The target was a bacterial HIT domain-containing protein.

Target sequence: MPIDATLPYDDANIFARILRGEIPCTRVYEDDHALAFNDINPQAPHHVLVIPTGRYVSWDDFSANASDAEISGFVRAVGAVARAAGLVEPGYRLLANVGGDAHQEVPHLHVHIFGGRPLGPMLAR

Starting nanobody, numbered sequentially along the chain: QVQLQESGGGLVQPGGSLRLSCAASGTRLNFRLLGWYRQAPGKERELVASIFLDSSIFYAESVEGRFTISRDNVKNTLYLQMNSLKPEDTAMYYCRDDIRFSWGQGTQVTVSS

A model of the two together, with the target as the first chain:
């Protein structure tokens, strides 16, 4: 079910639990600002999620409230993960869903990195 | 602050082997996303291999099966074992931290008969 991305951050969400080490994941990159891990239900040969370590419900919350250091560190981590996966030359897609119309299901900002095959054009009409 | 120093290049005949090393200082390798790149004369730099936190690995198709990336967290060193070398592997090889840092000095690998 899509979440209401306007609600306060809920520390019980599954990505918060992953950050605290309560739920295992395949961690492919981690630093002070970001955690990257494989999506459990991959939609492409390469499907990694990158999340900020801070308590941000969505891209809107993050862009409005995160510090410059958090924003810079997160964006650089997303780029580095895609680059290290060899996705720069063939190309890849970044996607972040915000709220109900975009079907956001976890109330913690997450950026998808999709790659490893032709991904098709953007959304249908 | 982070320093990366490549070594181990040289001249080798086709079919030979070399082992490249990248010594890191100013950081621990197990907290970095590191990879090997190469640049052949007249070509752009290309990713050769990278290793992730969970030890999963990416290899470029041109080297898969012949090259092996590894790291030694005790020695704080990244390695590239290059077997079955071909003339097209001739390039300057670089160790790079993929987050923000500039390129290292590189180590030359030359494969010729």

All structures and the effects of each sequence change were predicted by computation rather than measured.

## Trial 1: L33I/F52L

In the starting design, the first template, CDR1 residue L33 lay against target Y29, A80, V81 and A84, while F52 in CDR2 covered target V28, A84 and A85. With L33I/F52L, predicted binding was far weaker. I33 kept the same partners, but L52 reached only A84. Binder D54 gained target V28, while L47 lost target A84 and D98 lost its backbone hydrogen bond to target R83. Leucine may have been too small to replace the ring, although both replacements could have contributed.

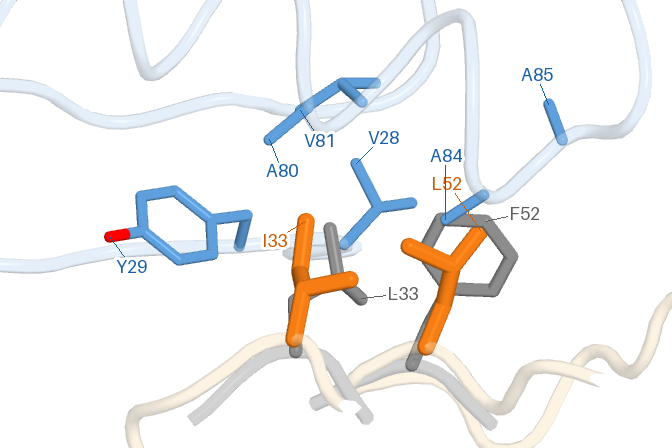
L33I/F52L beside target V28, Y29, A80, V81, A84 and A85, with old side chains gray, new ones orange and target residues blue. Dashes in these pictures mark polar contacts in a single prediction; the text goes by what most predictions agree on, which may be fewer bonds.

## Trial 2: F31V/F52E

F31V shrank a CDR1 residue that only grazed target E30, and F52E put an acid in place of the ring over target V28, A84 and A85. The variant ranked far worse, and no reliable binding arrangement emerged. A carboxylate is costly to bury against valine and alanine, making F52E the likelier cause.

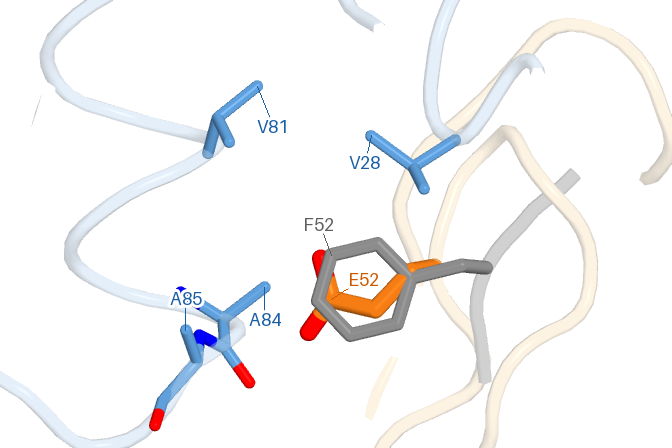
F52E laid onto the template's pose, near target V28, V81, A84 and A85.

## Trial 3: S56V/F58S

Both replacements fell in CDR2, where S56 had no consistent partner and F58 rested on target A85 and G86, at the end of a helix. The calculation strongly disfavored S56V/F58S and could not place the nanobody with confidence. Serine probably left exposed a surface that the flat ring had covered.

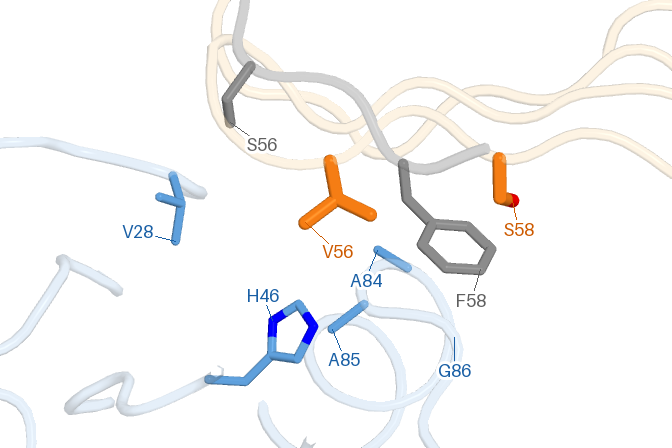
S56V/F58S with target V28, H46, A84, A85 and G86.

## Trial 4: D54G/D98N

D54 in CDR2 touched target T26, and D98 in CDR3 lay against target R83, forming a hydrogen bond through the backbone. D54G/D98N, which removed both negative charges, was predicted to bind far worse. Its position on the target was uncertain. Glycine may have loosened CDR2, but this pair alone could not separate the two effects.

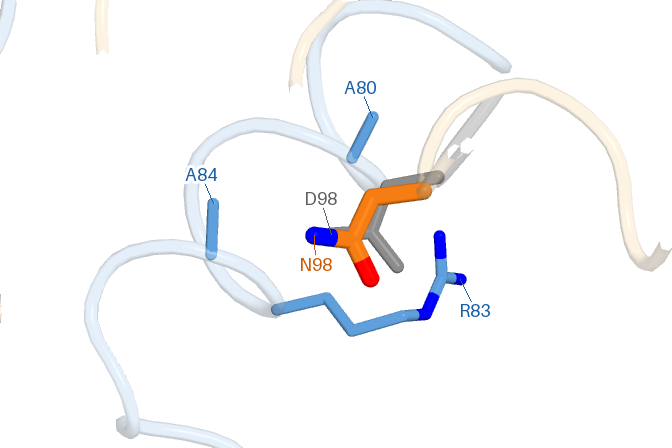
D98N near target A80, R83 and A84.

## Trial 5: F58V/I99D

F58V shortened the side chain on target A85 and G86, while I99D charged a CDR3 position nestled against target Y29 and A80. Predicted binding became far weaker, with no dependable model of the complex. Losing nonpolar contact at two separate places was a plausible explanation, as aspartate is poorly suited to an aromatic ring and a methyl group.

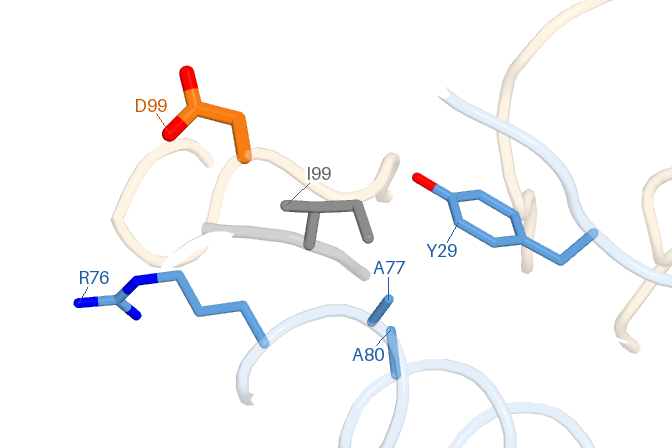
I99D superimposed on the template's pose, with target Y29, R76, A77 and A80.

## Trial 6: S50F/F58A

S50 in CDR2 touched target A84 and hydrogen-bonded to its backbone, next to F58 on target A85 and G86. S50F/F58A added a ring at one position and removed it from the other. It ranked far below the template and had no well-defined placement. Phenylalanine could not supply serine's hydroxyl and may have crowded A84, while alanine offered little covering surface.

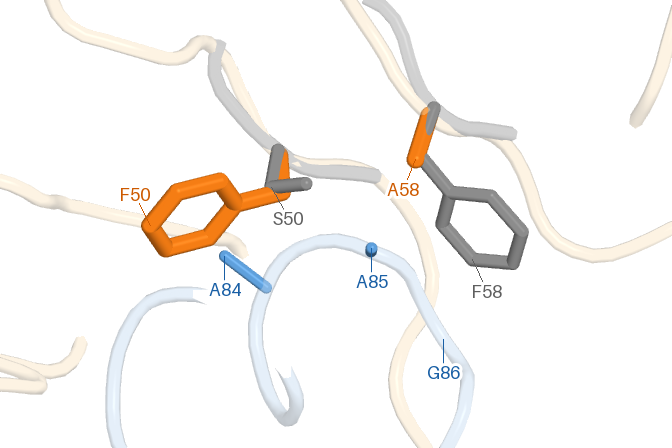
S50F/F58A laid onto the template's pose, beside target A84, A85 and G86.

## Trial 7: L33S/R96S

L33S put a small polar residue among target Y29, A80, V81 and A84. R96S removed a CDR3 positive charge close to the similarly charged target R83. The pair was heavily disfavored by the calculation, and its binding geometry was unresolved. Any relief from repulsion was apparently outweighed, perhaps by the loss of leucine's central nonpolar contacts.

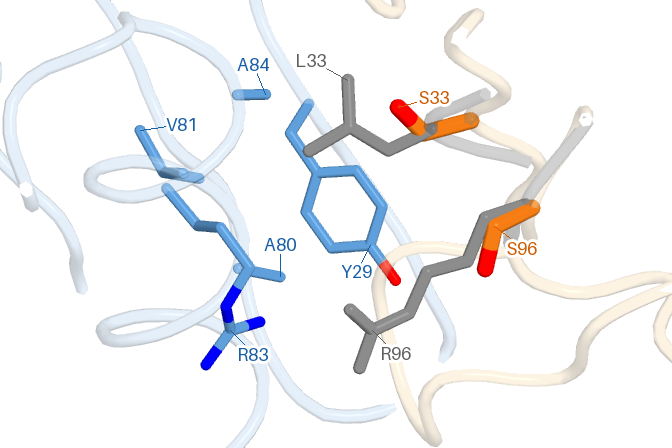
L33S/R96S overlaid on the template's pose, with target Y29, A80, V81, R83 and A84.

## Trial 8: F58L/D98L

Leucines replaced F58, which lay on target A85 and G86, and D98, which met target R83. The variant was predicted to bind much worse. L58 kept A85 but lost G86, while L98 retained the backbone hydrogen bond and leaned on target A84 instead of R83. Binder L47 also lost target A84, and binder L53 lost target V28. Nonpolar character alone seemed insufficient, with shape probably mattering too.

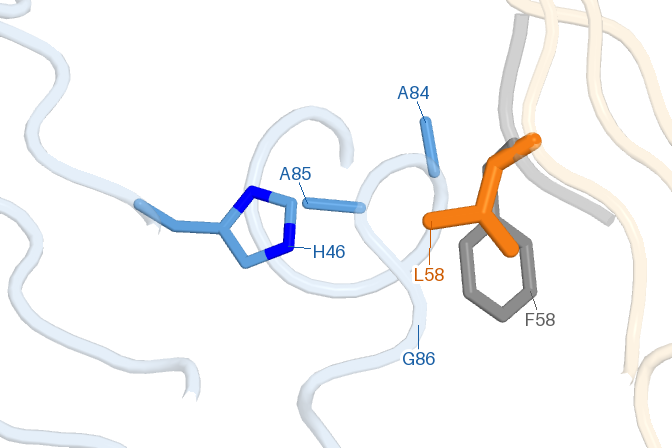
F58L beside target H46, A84, A85 and G86.

## Trial 9: F31Y/I99M

F31Y added a hydroxyl to the ring that brushed target E30, and I99M lengthened the side chain against target Y29 and A80. Predicted binding was stronger, and this design became the template. Y31 made only glancing contact with target Y29 and E30, whereas M99 kept isoleucine's partners and added target R76 and A77. Flexible, unbranched methionine probably fitted farther along the helix, though its effect was not isolated.

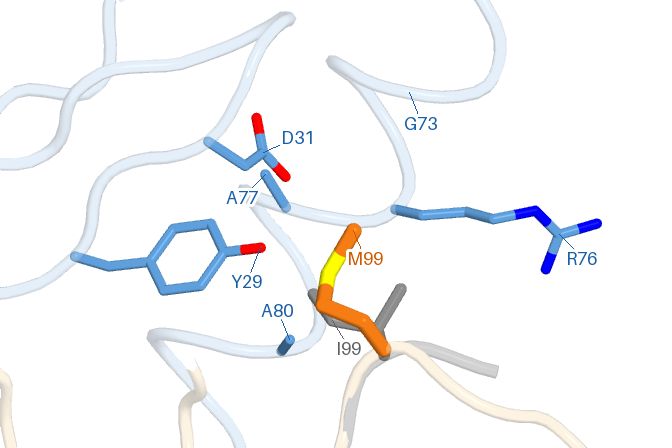
I99M with target Y29, D31, G73, R76, A77 and A80.

## Trial 10: F52I/L53G

F52 covered target V28, A84 and A85. Its neighbor L53 lay along target R27, V28 and Y29, with a backbone-to-backbone hydrogen bond to V28 in a strand. F52I/L53G ranked far worse than the new template and gave no trustworthy pose. Both replacements removed nonpolar surface, and glycine's flexibility may also have unsettled the backbone pairing.

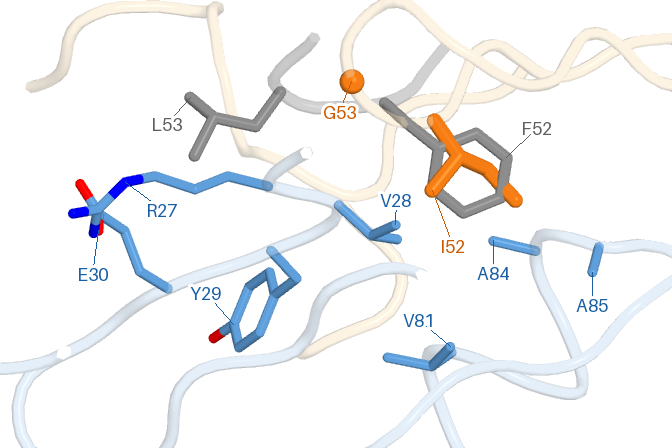
F52I/L53G near target R27, V28, Y29, V81, A84 and A85.

## Trial 11: D98P/F101Y

In the current template, D98 touched target A80 and kept its backbone hydrogen bond to target R83, while F101 in CDR3 rested against target R76. D98P/F101Y was predicted to bind worse. P98 preserved both interactions, and Y101 only skimmed R76. Proline may have strained the loop, but the contacts offered little explanation.

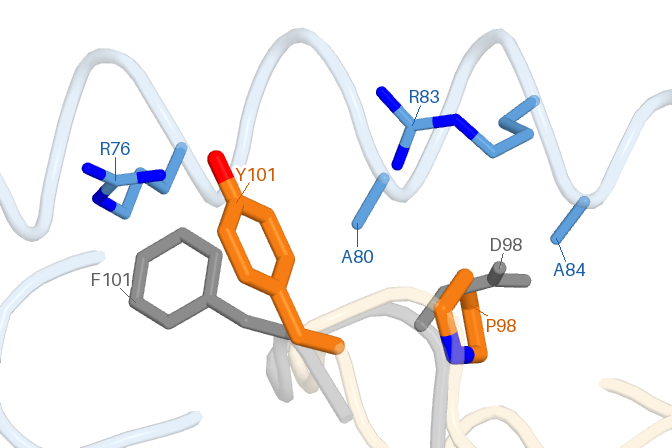
D98P/F101Y with target R76, A80, R83 and A84.

## Trial 12: D54L/M99K

D54 touched target T26 and, in this template, formed a backbone-to-backbone hydrogen bond with target R27. M99 lay among target Y29, R76, A77 and A80. D54L/M99K made predicted binding far weaker and left the nanobody's placement uncertain. Lysine resembles methionine in length, but probably brought a positive charge into a largely nonpolar site beside R76. Leucine may also have disturbed the CDR2 turn.

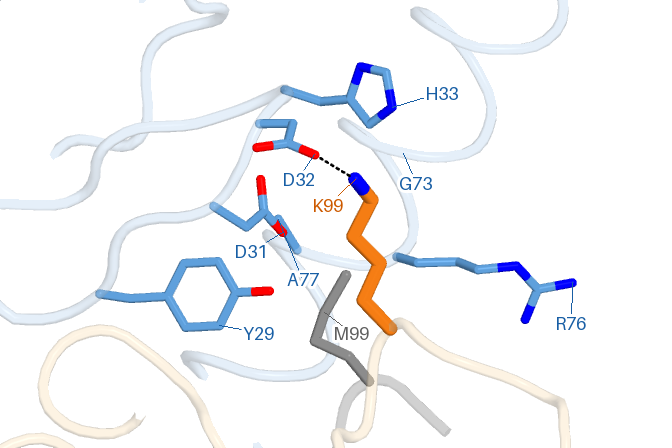
M99K near target Y29, D31, G73, R76 and A77.

## Trial 13: S50I/F52E

S50I replaced the serine bonded to the backbone of target A84, and F52E again changed the ring over target V28, A84 and A85. The calculation strongly disfavored this combination and found no convincing pose. Together with trial 2, it suggested that an acid did not suit position 52, though the lost hydroxyl could also have mattered.

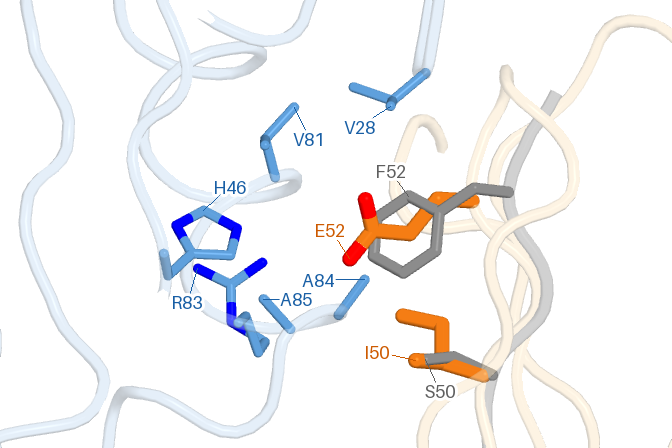
S50I/F52E placed on the template's pose, near target V28, V81, R83, A84 and A85.

## Trial 14: S50G/F52W

S50G removed the side chain that met target A84, while F52W enlarged the ring on target V28, A84 and A85. The variant ranked far worse, without a reliable structure for the complex. Keeping an aromatic residue was not enough: tryptophan may have been too bulky, or serine's hydrogen bond too valuable to lose.

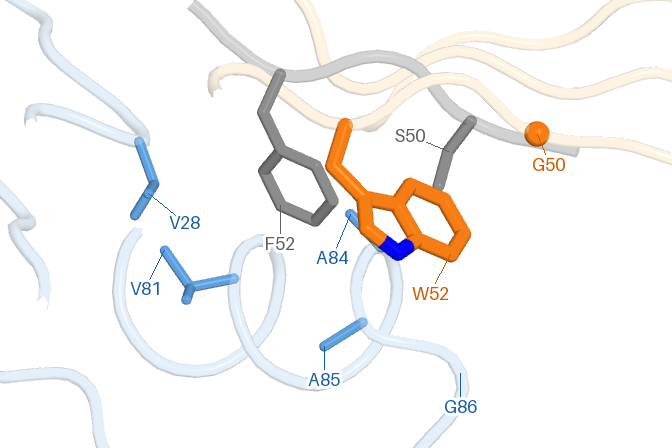
S50G/F52W with target V28, V81, A84, A85 and G86.

## Trial 15: D98N/F101I

D98N neutralized the residue beside target A80 and R83, and F101I replaced the ring on target R76. This design was predicted to bind better and became the template. N98 kept A80 and the backbone hydrogen bond to R83 and added target A84, while I101 hardly reached R76. The neutral amide may have settled more easily against the alanines, although neither replacement could take sole credit. Since D98N also appeared in trial 4, suspicion for that loss shifted toward D54G, allowing for the different template.

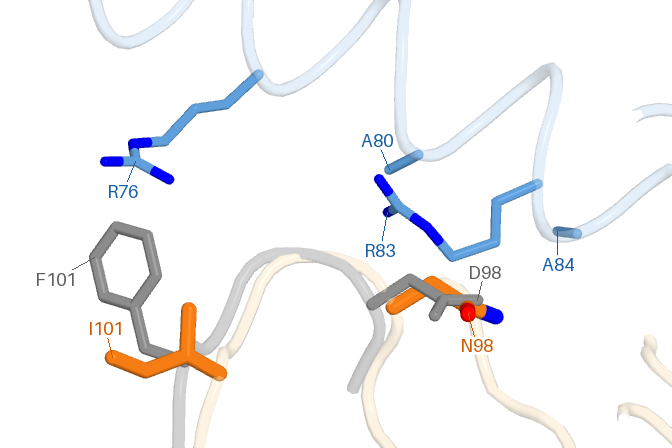
D98N/F101I near target R76, A80, R83 and A84.

## Trial 16: L33I/F52L

The pair from trial 1 was applied to the updated template, where L33 still met target Y29, A80, V81 and A84, and F52 covered target V28, A84 and A85. Predicted binding was again far weaker. I33 kept its partners, but L52 lost A85. Binder D54 gained target V28 and a hydrogen bond to target N38, while binder L47 lost target A84 and L53 lost target R27. The repeated result suggested that this region depended on exact side-chain shape.

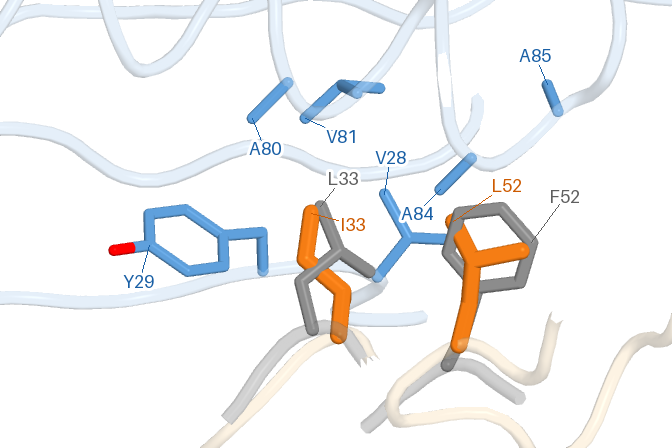
L33I/F52L with target V28, Y29, A80, V81, A84 and A85.

## What the predictions favored

The best design came from trial 15 and carried F31Y/D98N/I99M/F101I. It ranked far better than the starting nanobody and had a confidently predicted interface.

Final sequence: QVQLQESGGGLVQPGGSLRLSCAASGTRLNYRLLGWYRQAPGKERELVASIFLDSSIFYAESVEGRFTISRDNVKNTLYLQMNSLKPEDTAMYYCRDNMRISWGQGTQVTVSS

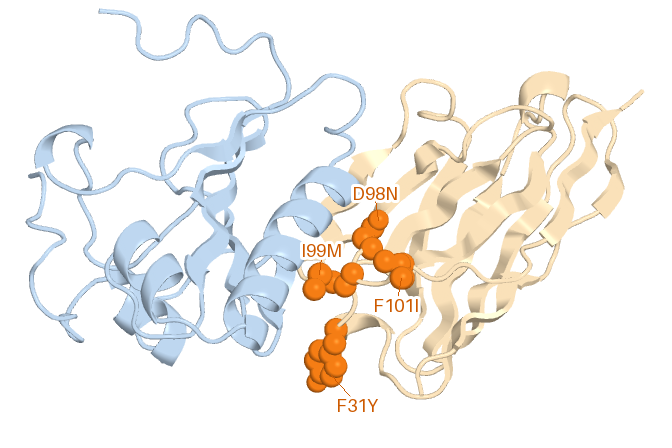
The whole final complex, with the target pale blue, the binder pale orange and side chains that differ from the start shown as orange spheres.

The predictions favored close nonpolar coverage of the target's alanine-rich helix and the neighboring V28 and Y29. Binder L33 and F52 sat at the center, supported by framework L47 on target A84 and F58 on target A85 and G86. A small hydroxyl-bearing residue at binder position 50 supplied a hydrogen bond to the target backbone, and L53 and D54 paired their backbones with target V28 and R27. Every variant that altered binder position 33, 50, 52, 53, 54 or 58 ranked far worse, although replacements always came in pairs.

The room for predicted improvement lay mainly in CDR3. The favored designs had a long, flexible, uncharged side chain at 99 and, in the best case, a small neutral amide at 98 that preserved the backbone hydrogen bond to target R83. Binder positions 31 and 101 were peripheral, with uncertain contributions. The calculations argued against charges at 52 or 99, resizing the phenylalanines at 52 and 58, and glycines in the contacting part of CDR2.